# Swapping side chains on a nanobody against a LACTB2 winged helix protein

The target is a bacterial LACTB2 winged helix domain-containing protein, possibly just one domain of it: MVPSGHGEPIVDHVALIDDRIAKHERRKEKIYKLIAEQPRSGFELAQAIWGNVAVTQAFLTLSEVIGHADLLVNEGRVREAKDGEVVRYEATA

The starting binder is a nanobody, numbered sequentially along its chain: EVQLVESGGGLVQAGGSLRLSCVASGITDDSDVMAWYRQPPGNERDWVATIRIDSITYADSVKGRFTVSRDNAKNTLYLQMNSLEPEDTATYYCWDQDQFIWGQGTLVTVSS

Structure prediction before any mutation:
Amino acid sequence: MVPSGHGEPIVDHVALIDDRIAKHERRKEKIYKLIAEQPRSGFELAQAIWGNVAVTQAFLTLSEVIGHADLLVNEGRVREAKDGEVVRYEATA
Amino acid sequence: EVQLVESGGGLVQAGGSLRLSCVASGITDDSDVMAWYRQPPGNERDWVATIRIDSITYADSVKGRFTVSRDNAKNTLYLQMNSLEPEDTATYYCWDQDQFIWGQGTLVTVSS
């Protein structure tokens, strides 16, 4: 991505947006890889990434993984599946 | 693959100082958000500090004693720890929010 976001205002805004999008996509793909390994709930995803930090910072960690997982659902790459009371994401392919 | 490697840990007496380093390798672009965490023996991993493009935040327990900085040219995140106390004894971990990657950790032991 552009190494510096410190240039002309219009170019800097586009470069900053592109960089944030690329980083967001990279995180989403890592979430997808975890779901493709095995079905996982939002909490199980957060634990896979943050370990016990997911427990102590549950709102932030869960909000991030659900945001990515929902995008994957909207793209048709992942679906939600119930297993009793637990909803897990699973890969559609 | 991106990897984070912490170093600089060791045994130090209370009141002493240590500087930890976290070197990132395999990075294709700079990370915007990185953090330090620590895991005391037998306990959960606790947040220490986060550095973002425009801010640095610290846990209350380390404010005024710990300072985070980074050198993007060297892909290195630093944690300067001063006025160390026995309760600071922990394995210290570097976290890269953009890559969802933890380092391997470096042990800091603060003795009385």

All structures and binding outcomes here are computed predictions, not measurements.

1. Is binding impaired by swapping the binder's Ile27 to Thr in CDR1 and Phe100 to Trp in CDR3? Result: No, predicted binding is about the same, and the starting design stays. Position 27 makes no steady contact either way. Like Phe, Trp100 lies against the target's Arg27, Lys30, Ile31, Ile49, Trp50 and Glu64, and it adds contact with His68 and a backbone hydrogen bond to Lys30. Binder Gln97 gains a backbone hydrogen bond to target Arg27, but binder Trp95 loses touch with target Ile49, perhaps offsetting the gains.

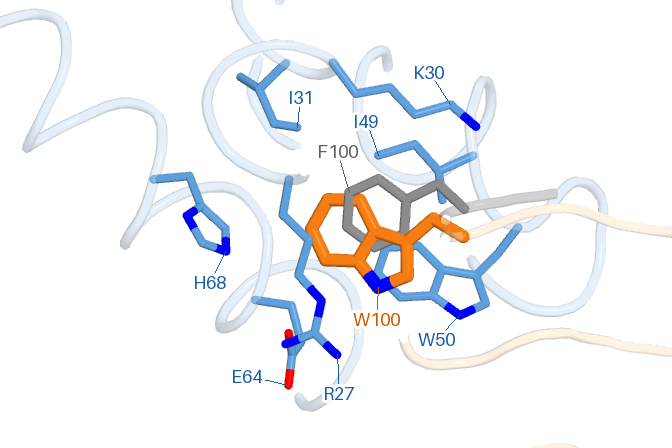
Phe100 to Trp, with the old side chain gray, the new one orange, and target residues including Ile31, Trp50 and His68 blue. Dashes in these pictures mark polar contacts in a single prediction; the description keeps to bonds found in a majority of the models.

2. Would a variant with Trp95 to Phe and Ile101 to Trp, both in CDR3, beat the best design so far? Result: Probably not; it is predicted to fall short. Trp95 rests against the target's Ile49 and Trp50, while Ile101 only grazes target Lys30. The variant cannot be placed reliably, so poorer coverage of that hydrophobic patch by the smaller ring is only a guess.

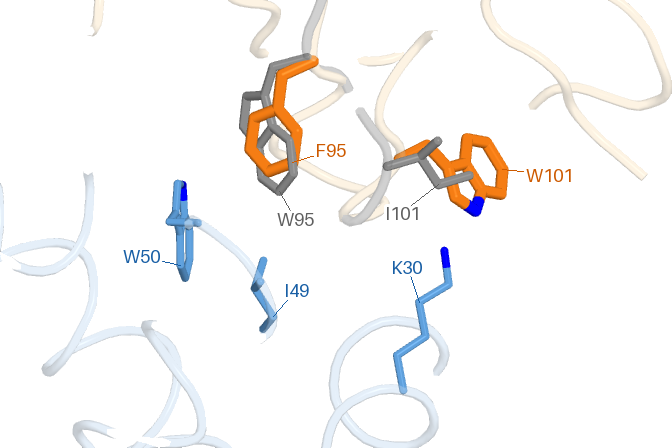
Trp95 to Phe and Ile101 to Trp, with target Lys30, Ile49 and Trp50.

3. Does swapping Ser31 to Tyr in CDR1 and Trp95 to Ile improve the fit? Result: No, predicted binding worsens. Ser31 originally just brushes target Lys23, and the model offers no trustworthy view of the new contacts. Ile is hydrophobic but may be a poor substitute for a broad ring against target Ile49 and Trp50, though the bulky Tyr could also be responsible.

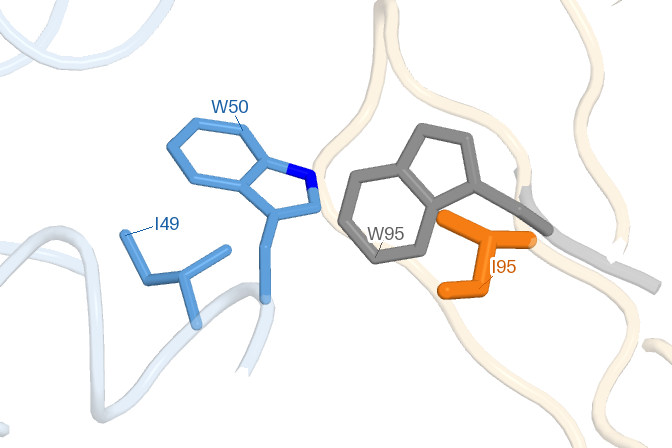
Trp95 to Ile, with target Ile49 and Trp50.

4. Is binding impaired by Ser31 to Phe together with Asp98 to Asn in CDR3? Result: Yes, it is predicted to weaken. Asp98 forms salt bridges with the target's Lys23 and Arg27, which neutral Asn cannot replace. That is a plausible cost, but the variant's placement is uncertain and Phe31 may contribute.

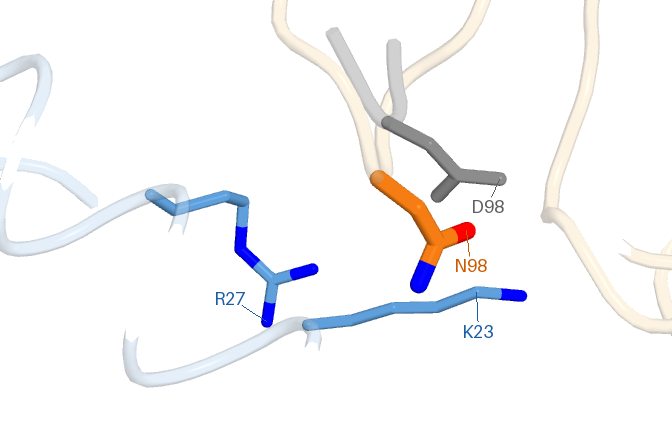
Asp98 to Asn, with target Lys23 and Arg27.

5. If built, would a variant with Ile27 to Thr and the CDR3 swap Gln99 to Asn beat the best design so far? Result: Most likely, yes; it is predicted to bind better, and both swaps carry forward. Asn99 keeps the backbone hydrogen bond to target Lys30 and adds a hydrogen bond to target Arg26, suggesting that the shorter amide suits this spot. Thr27 has no steady contact, though an indirect effect is possible. Binder Trp95 again loses target Ile49.

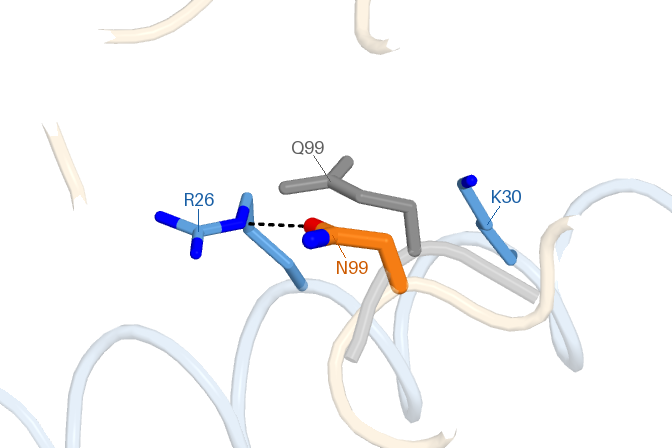
Gln99 to Asn, with target Arg26 and Lys30.

6. Do Asp98 to Tyr and Asn99 to Asp make the surfaces more complementary? Result: No, predicted binding is far worse. The swaps remove Asp98's charge pairing with target Lys23 and Arg27 and replace the residue bonded to target Arg26. No dependable complex emerges, but an acid one position along apparently cannot compensate.

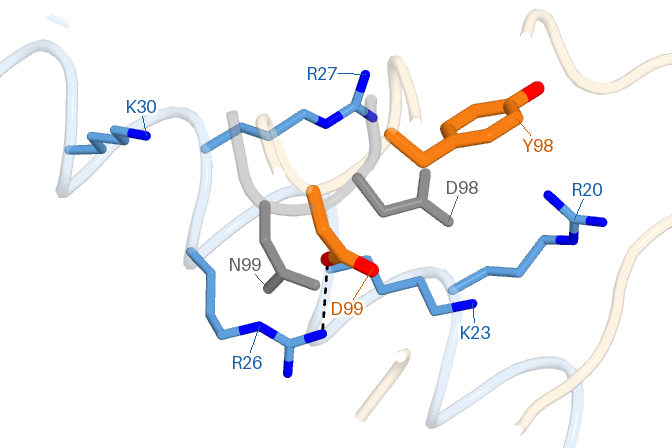
Asp98 to Tyr and Asn99 to Asp, with target Arg20, Lys23, Arg26, Arg27 and Lys30.

7. Does binding suffer with Asp30 to Ile in CDR1 and Phe100 to Ala? Result: Yes, the predicted loss is large. Beforehand, Asp30 makes a backbone hydrogen bond to target Lys23, and Phe100 nestles among the target's Arg27, Ile31, Ile49, Trp50 and Glu64. A methyl group would probably leave that space mostly empty, although the variant has no convincing binding position to confirm this.

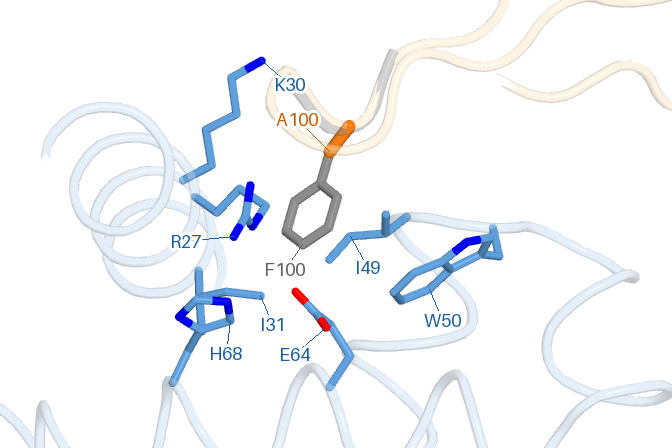
Phe100 to Ala, overlaid on the earlier design's pose, with target residues including Ile31, Ile49 and Trp50.

8. Would a variant with Ser31 to Ala and Phe100 to Trp outdo the best design so far? Result: Most likely, yes; modelled binding improves, and both swaps are kept. Ala31, like Ser, only skims target Lys23. Trp100 gives up target Glu64 but reaches His68 and Lys30, with a backbone hydrogen bond to the latter, while binder Asp30 comes near the like-charged target Asp19. The larger ring may fill the site better, yet it only tied in variant 1, so the accompanying residues seem to matter.

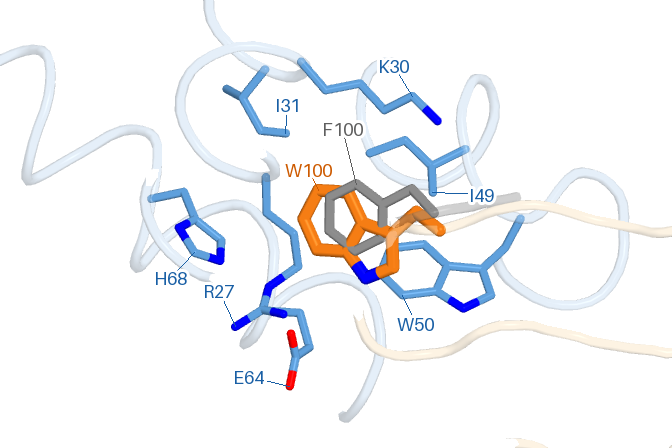
Phe100 to Trp, with target residues including Lys30, Trp50, Glu64 and His68.

9. Do Asp30 to Ala and the CDR3 swap Gln97 to Asp improve the fit? Result: No, computed binding worsens. Ala30 sheds both the unfavorable approach to target Asp19 and the backbone hydrogen bond to target Lys23. Where Gln97 hardly reaches the target's Arg27 and Glu64, Asp97 makes a salt bridge and a backbone hydrogen bond with Arg27. The binder also shifts, so the new pairing may come at the expense of the overall fit.

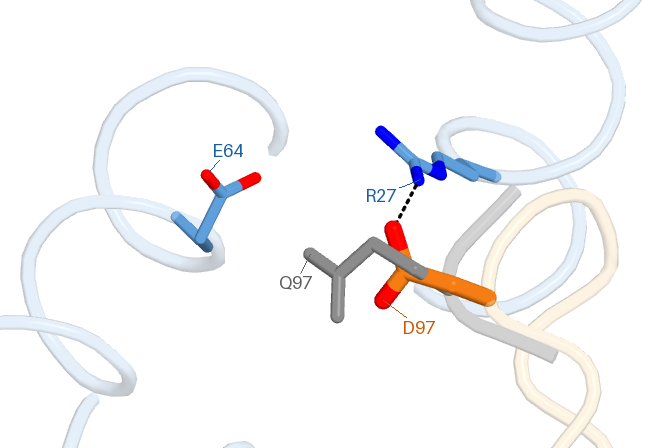
Gln97 to Asp, with target Arg27 and Glu64.

10. Is binding impaired by Trp95 to Met and Gln97 to His? Result: Yes, it is expected to weaken. Met95 still meets target Trp50 and His97 makes only glancing contacts, but the binder's framework residue Trp102 loses its packing against target Val53. A rigid ring at 95 may support the neighboring contacts, although this variant cannot separate the two swaps.

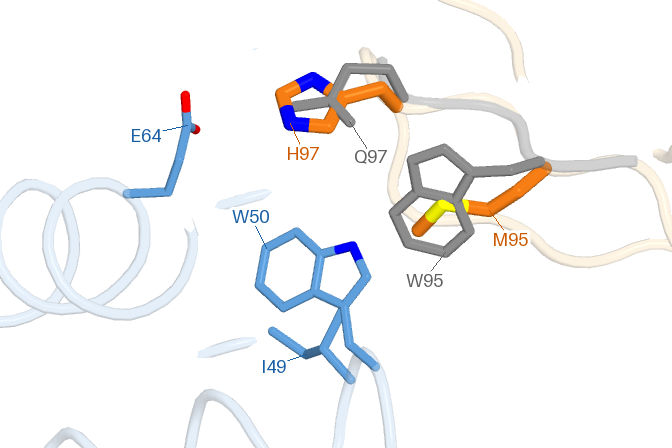
Trp95 to Met and Gln97 to His, with target Ile49, Trp50 and Glu64.

11. Would a variant with Asp29 to Val in CDR1 and Ile53 to Pro in CDR2 beat the best design so far? Result: Most likely, yes; predicted binding improves, and both swaps stay. Neither position has a steady target contact just before or after the swaps, so their own contacts do not explain it. Elsewhere, binder Val2 settles against target Arg26, and target Lys23 trades its contacts with binder Asp98 for packing with Asp32 and a backbone hydrogen bond with Thr28. Binder Asp30 also leaves target Asp19, suggesting a loop adjustment.

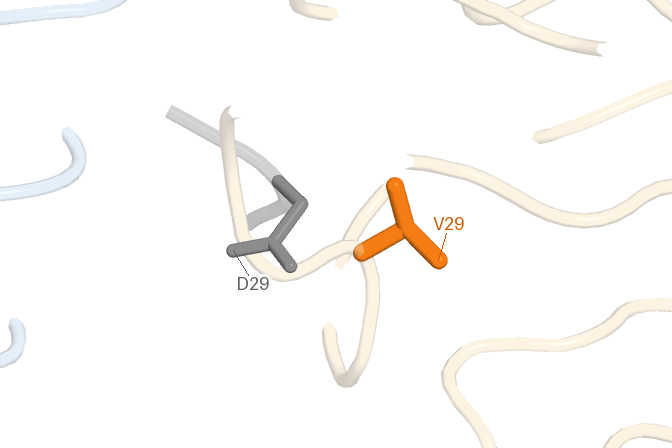
Asp29 to Val, with the earlier binder overlaid on the variant's pose and no target residue near enough to draw.

12. Do Thr28 to Asn and Asp32 to Leu in CDR1, plus Asp98 to Ser, improve complementarity? Result: No, predicted binding drops sharply. Thr28 and Asp32 hold target Lys23 by a backbone hydrogen bond and a salt bridge, and Asp98 has a backbone hydrogen bond to target Arg27. The new contacts are unresolved, but removing two acids opposite such a positively charged helix is probably costly.

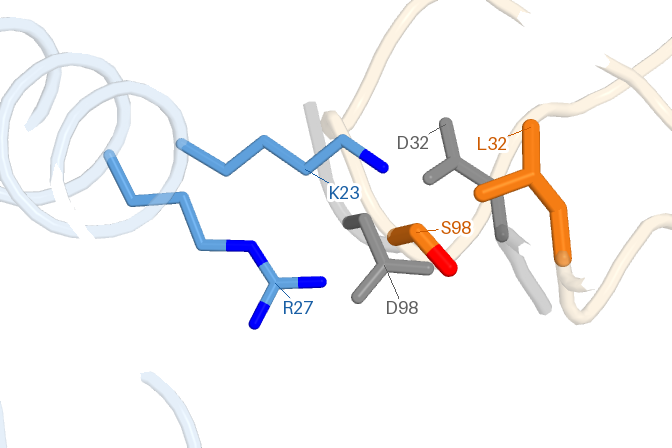
Asp98 to Ser and Asp32 to Leu, with target Lys23 and Arg27.

13. Is binding impaired by Asp30 to Ala, Ala31 to Trp and the CDR2 swap Asp54 to Glu? Result: Not at all; it is predicted to improve, and all three carry forward. None of these positions has a steady contact beforehand, and only Trp31 gains one, against target Leu16. Covering that hydrophobic side chain with a large ring is a plausible benefit, though the swap is not tested alone.

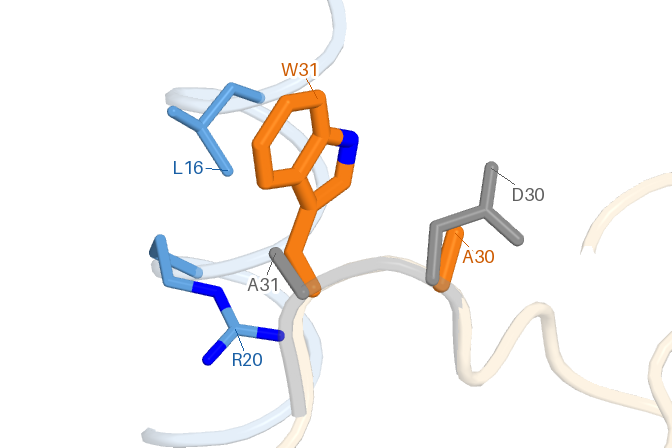
Ala31 to Trp and Asp30 to Ala, with target Leu16 and Arg20.

14. If built, would a variant with Thr27 to Glu, Trp95 to Glu and Asp98 to Ser beat the best design so far? Result: Probably not; it is predicted to fall far short. Glu27 gains a salt bridge to target Arg26, and Glu95 replaces packing against target Trp50 with a hydrogen bond. However, target Arg20 loses its salt bridges to binder positions 98 and 32, Thr28 loses its bond to target Lys23, and Trp100 parts from target Glu64. The new polar contacts seem unable to repay these losses.

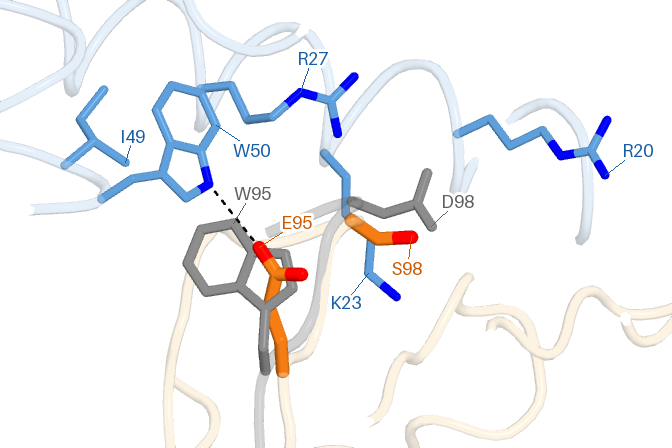
Asp98 to Ser and Trp95 to Glu, with target Arg20, Lys23, Arg27, Ile49 and Trp50.

15. Do Trp31 to Ser and Gln97 to Asp improve the fit? Result: No, modelled binding is much worse. Little Ser31 no longer reaches target Leu16, and binder Asp32 loses its salt bridge to target Arg20. Asp97 pairs with target Arg27 as in variant 9, again without a net gain, so an extra salt bridge need not mean a better design.

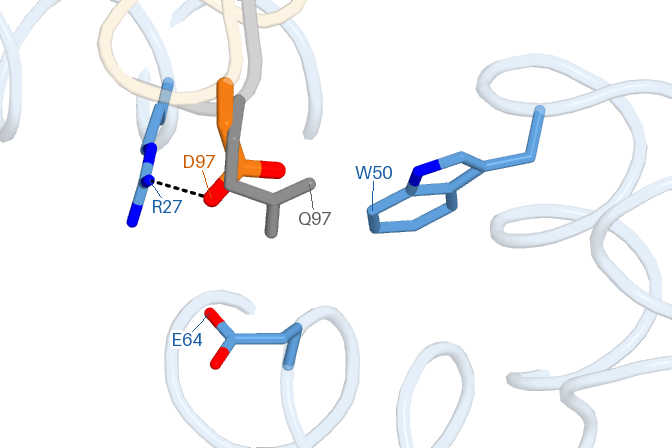
Gln97 to Asp, with target Arg27, Trp50 and Glu64.

16. Does binding suffer with Thr28 to Tyr and Asp32 to Glu? Result: Yes, it is predicted to suffer badly. Beforehand, Thr28 makes a backbone hydrogen bond to target Lys23, while Asp32 bridges the target's Arg20 and Lys23 close to its Asp19. Glu keeps the charge, so its extra length or the bulk of Tyr may be the problem, but the modelled complex is too uncertain to say.

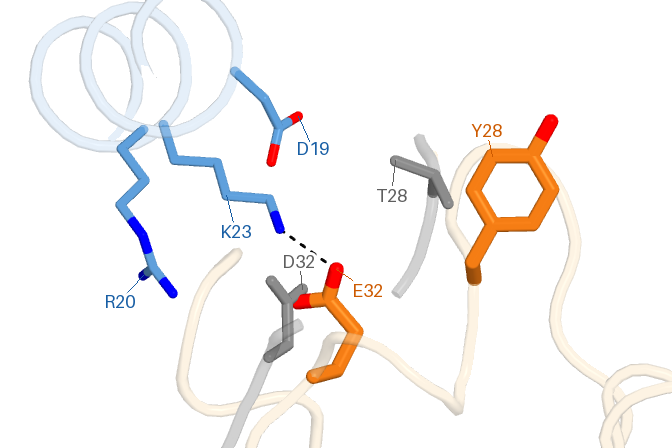
Asp32 to Glu and Thr28 to Tyr, with target Asp19, Arg20 and Lys23.

The best design overall is variant 13, predicted to bind far better than the start and with a confidently modelled interface: EVQLVESGGGLVQAGGSLRLSCVASGTTVAWDVMAWYRQPPGNERDWVATIRPESITYADSVKGRFTVSRDNAKNTLYLQMNSLEPEDTATYYCWDQDNWIWGQGTLVTVSS

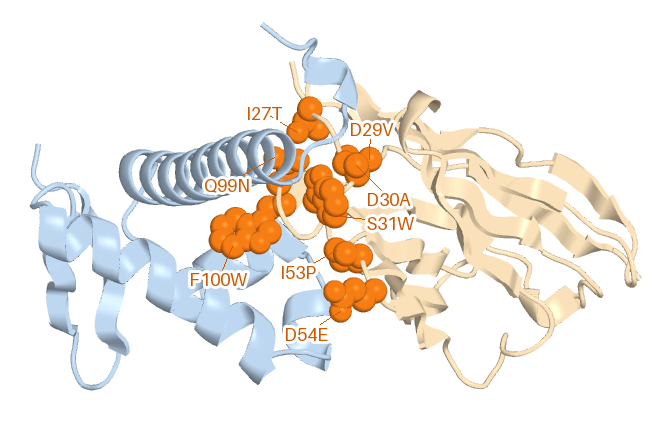
The final complex, with the target pale blue, the binder pale orange, and side chains that differ from the start as orange spheres.

What does this target want from a binder? The predictions favor large aromatic side chains on its hydrophobic surfaces: Trp100 among target Ile31, Ile49, Trp50 and His68, Trp95 against target Trp50, and Trp31 against target Leu16. The binder's framework residues Tyr37, Arg45 and Trp102 complete the packing around target Val53.

Along the target's basic helix, they favor short acidic and polar residues. The binder's Asp32 pairs with target Arg20 and Lys23, Asp98 pairs with target Arg20, and Asn99 hydrogen bonds to target Arg26, while Thr28 adds a backbone bond to target Lys23.

Because the swaps come in groups, lessons about single positions remain inferences. Still, every variant that replaces Trp95, Asp98, Asp32 or Gln97 fares worse, as do those that shrink position 100 to Ala or Trp31 to Ser. The predictions favor keeping those residues and avoiding new salt bridges that come with lost aromatic packing.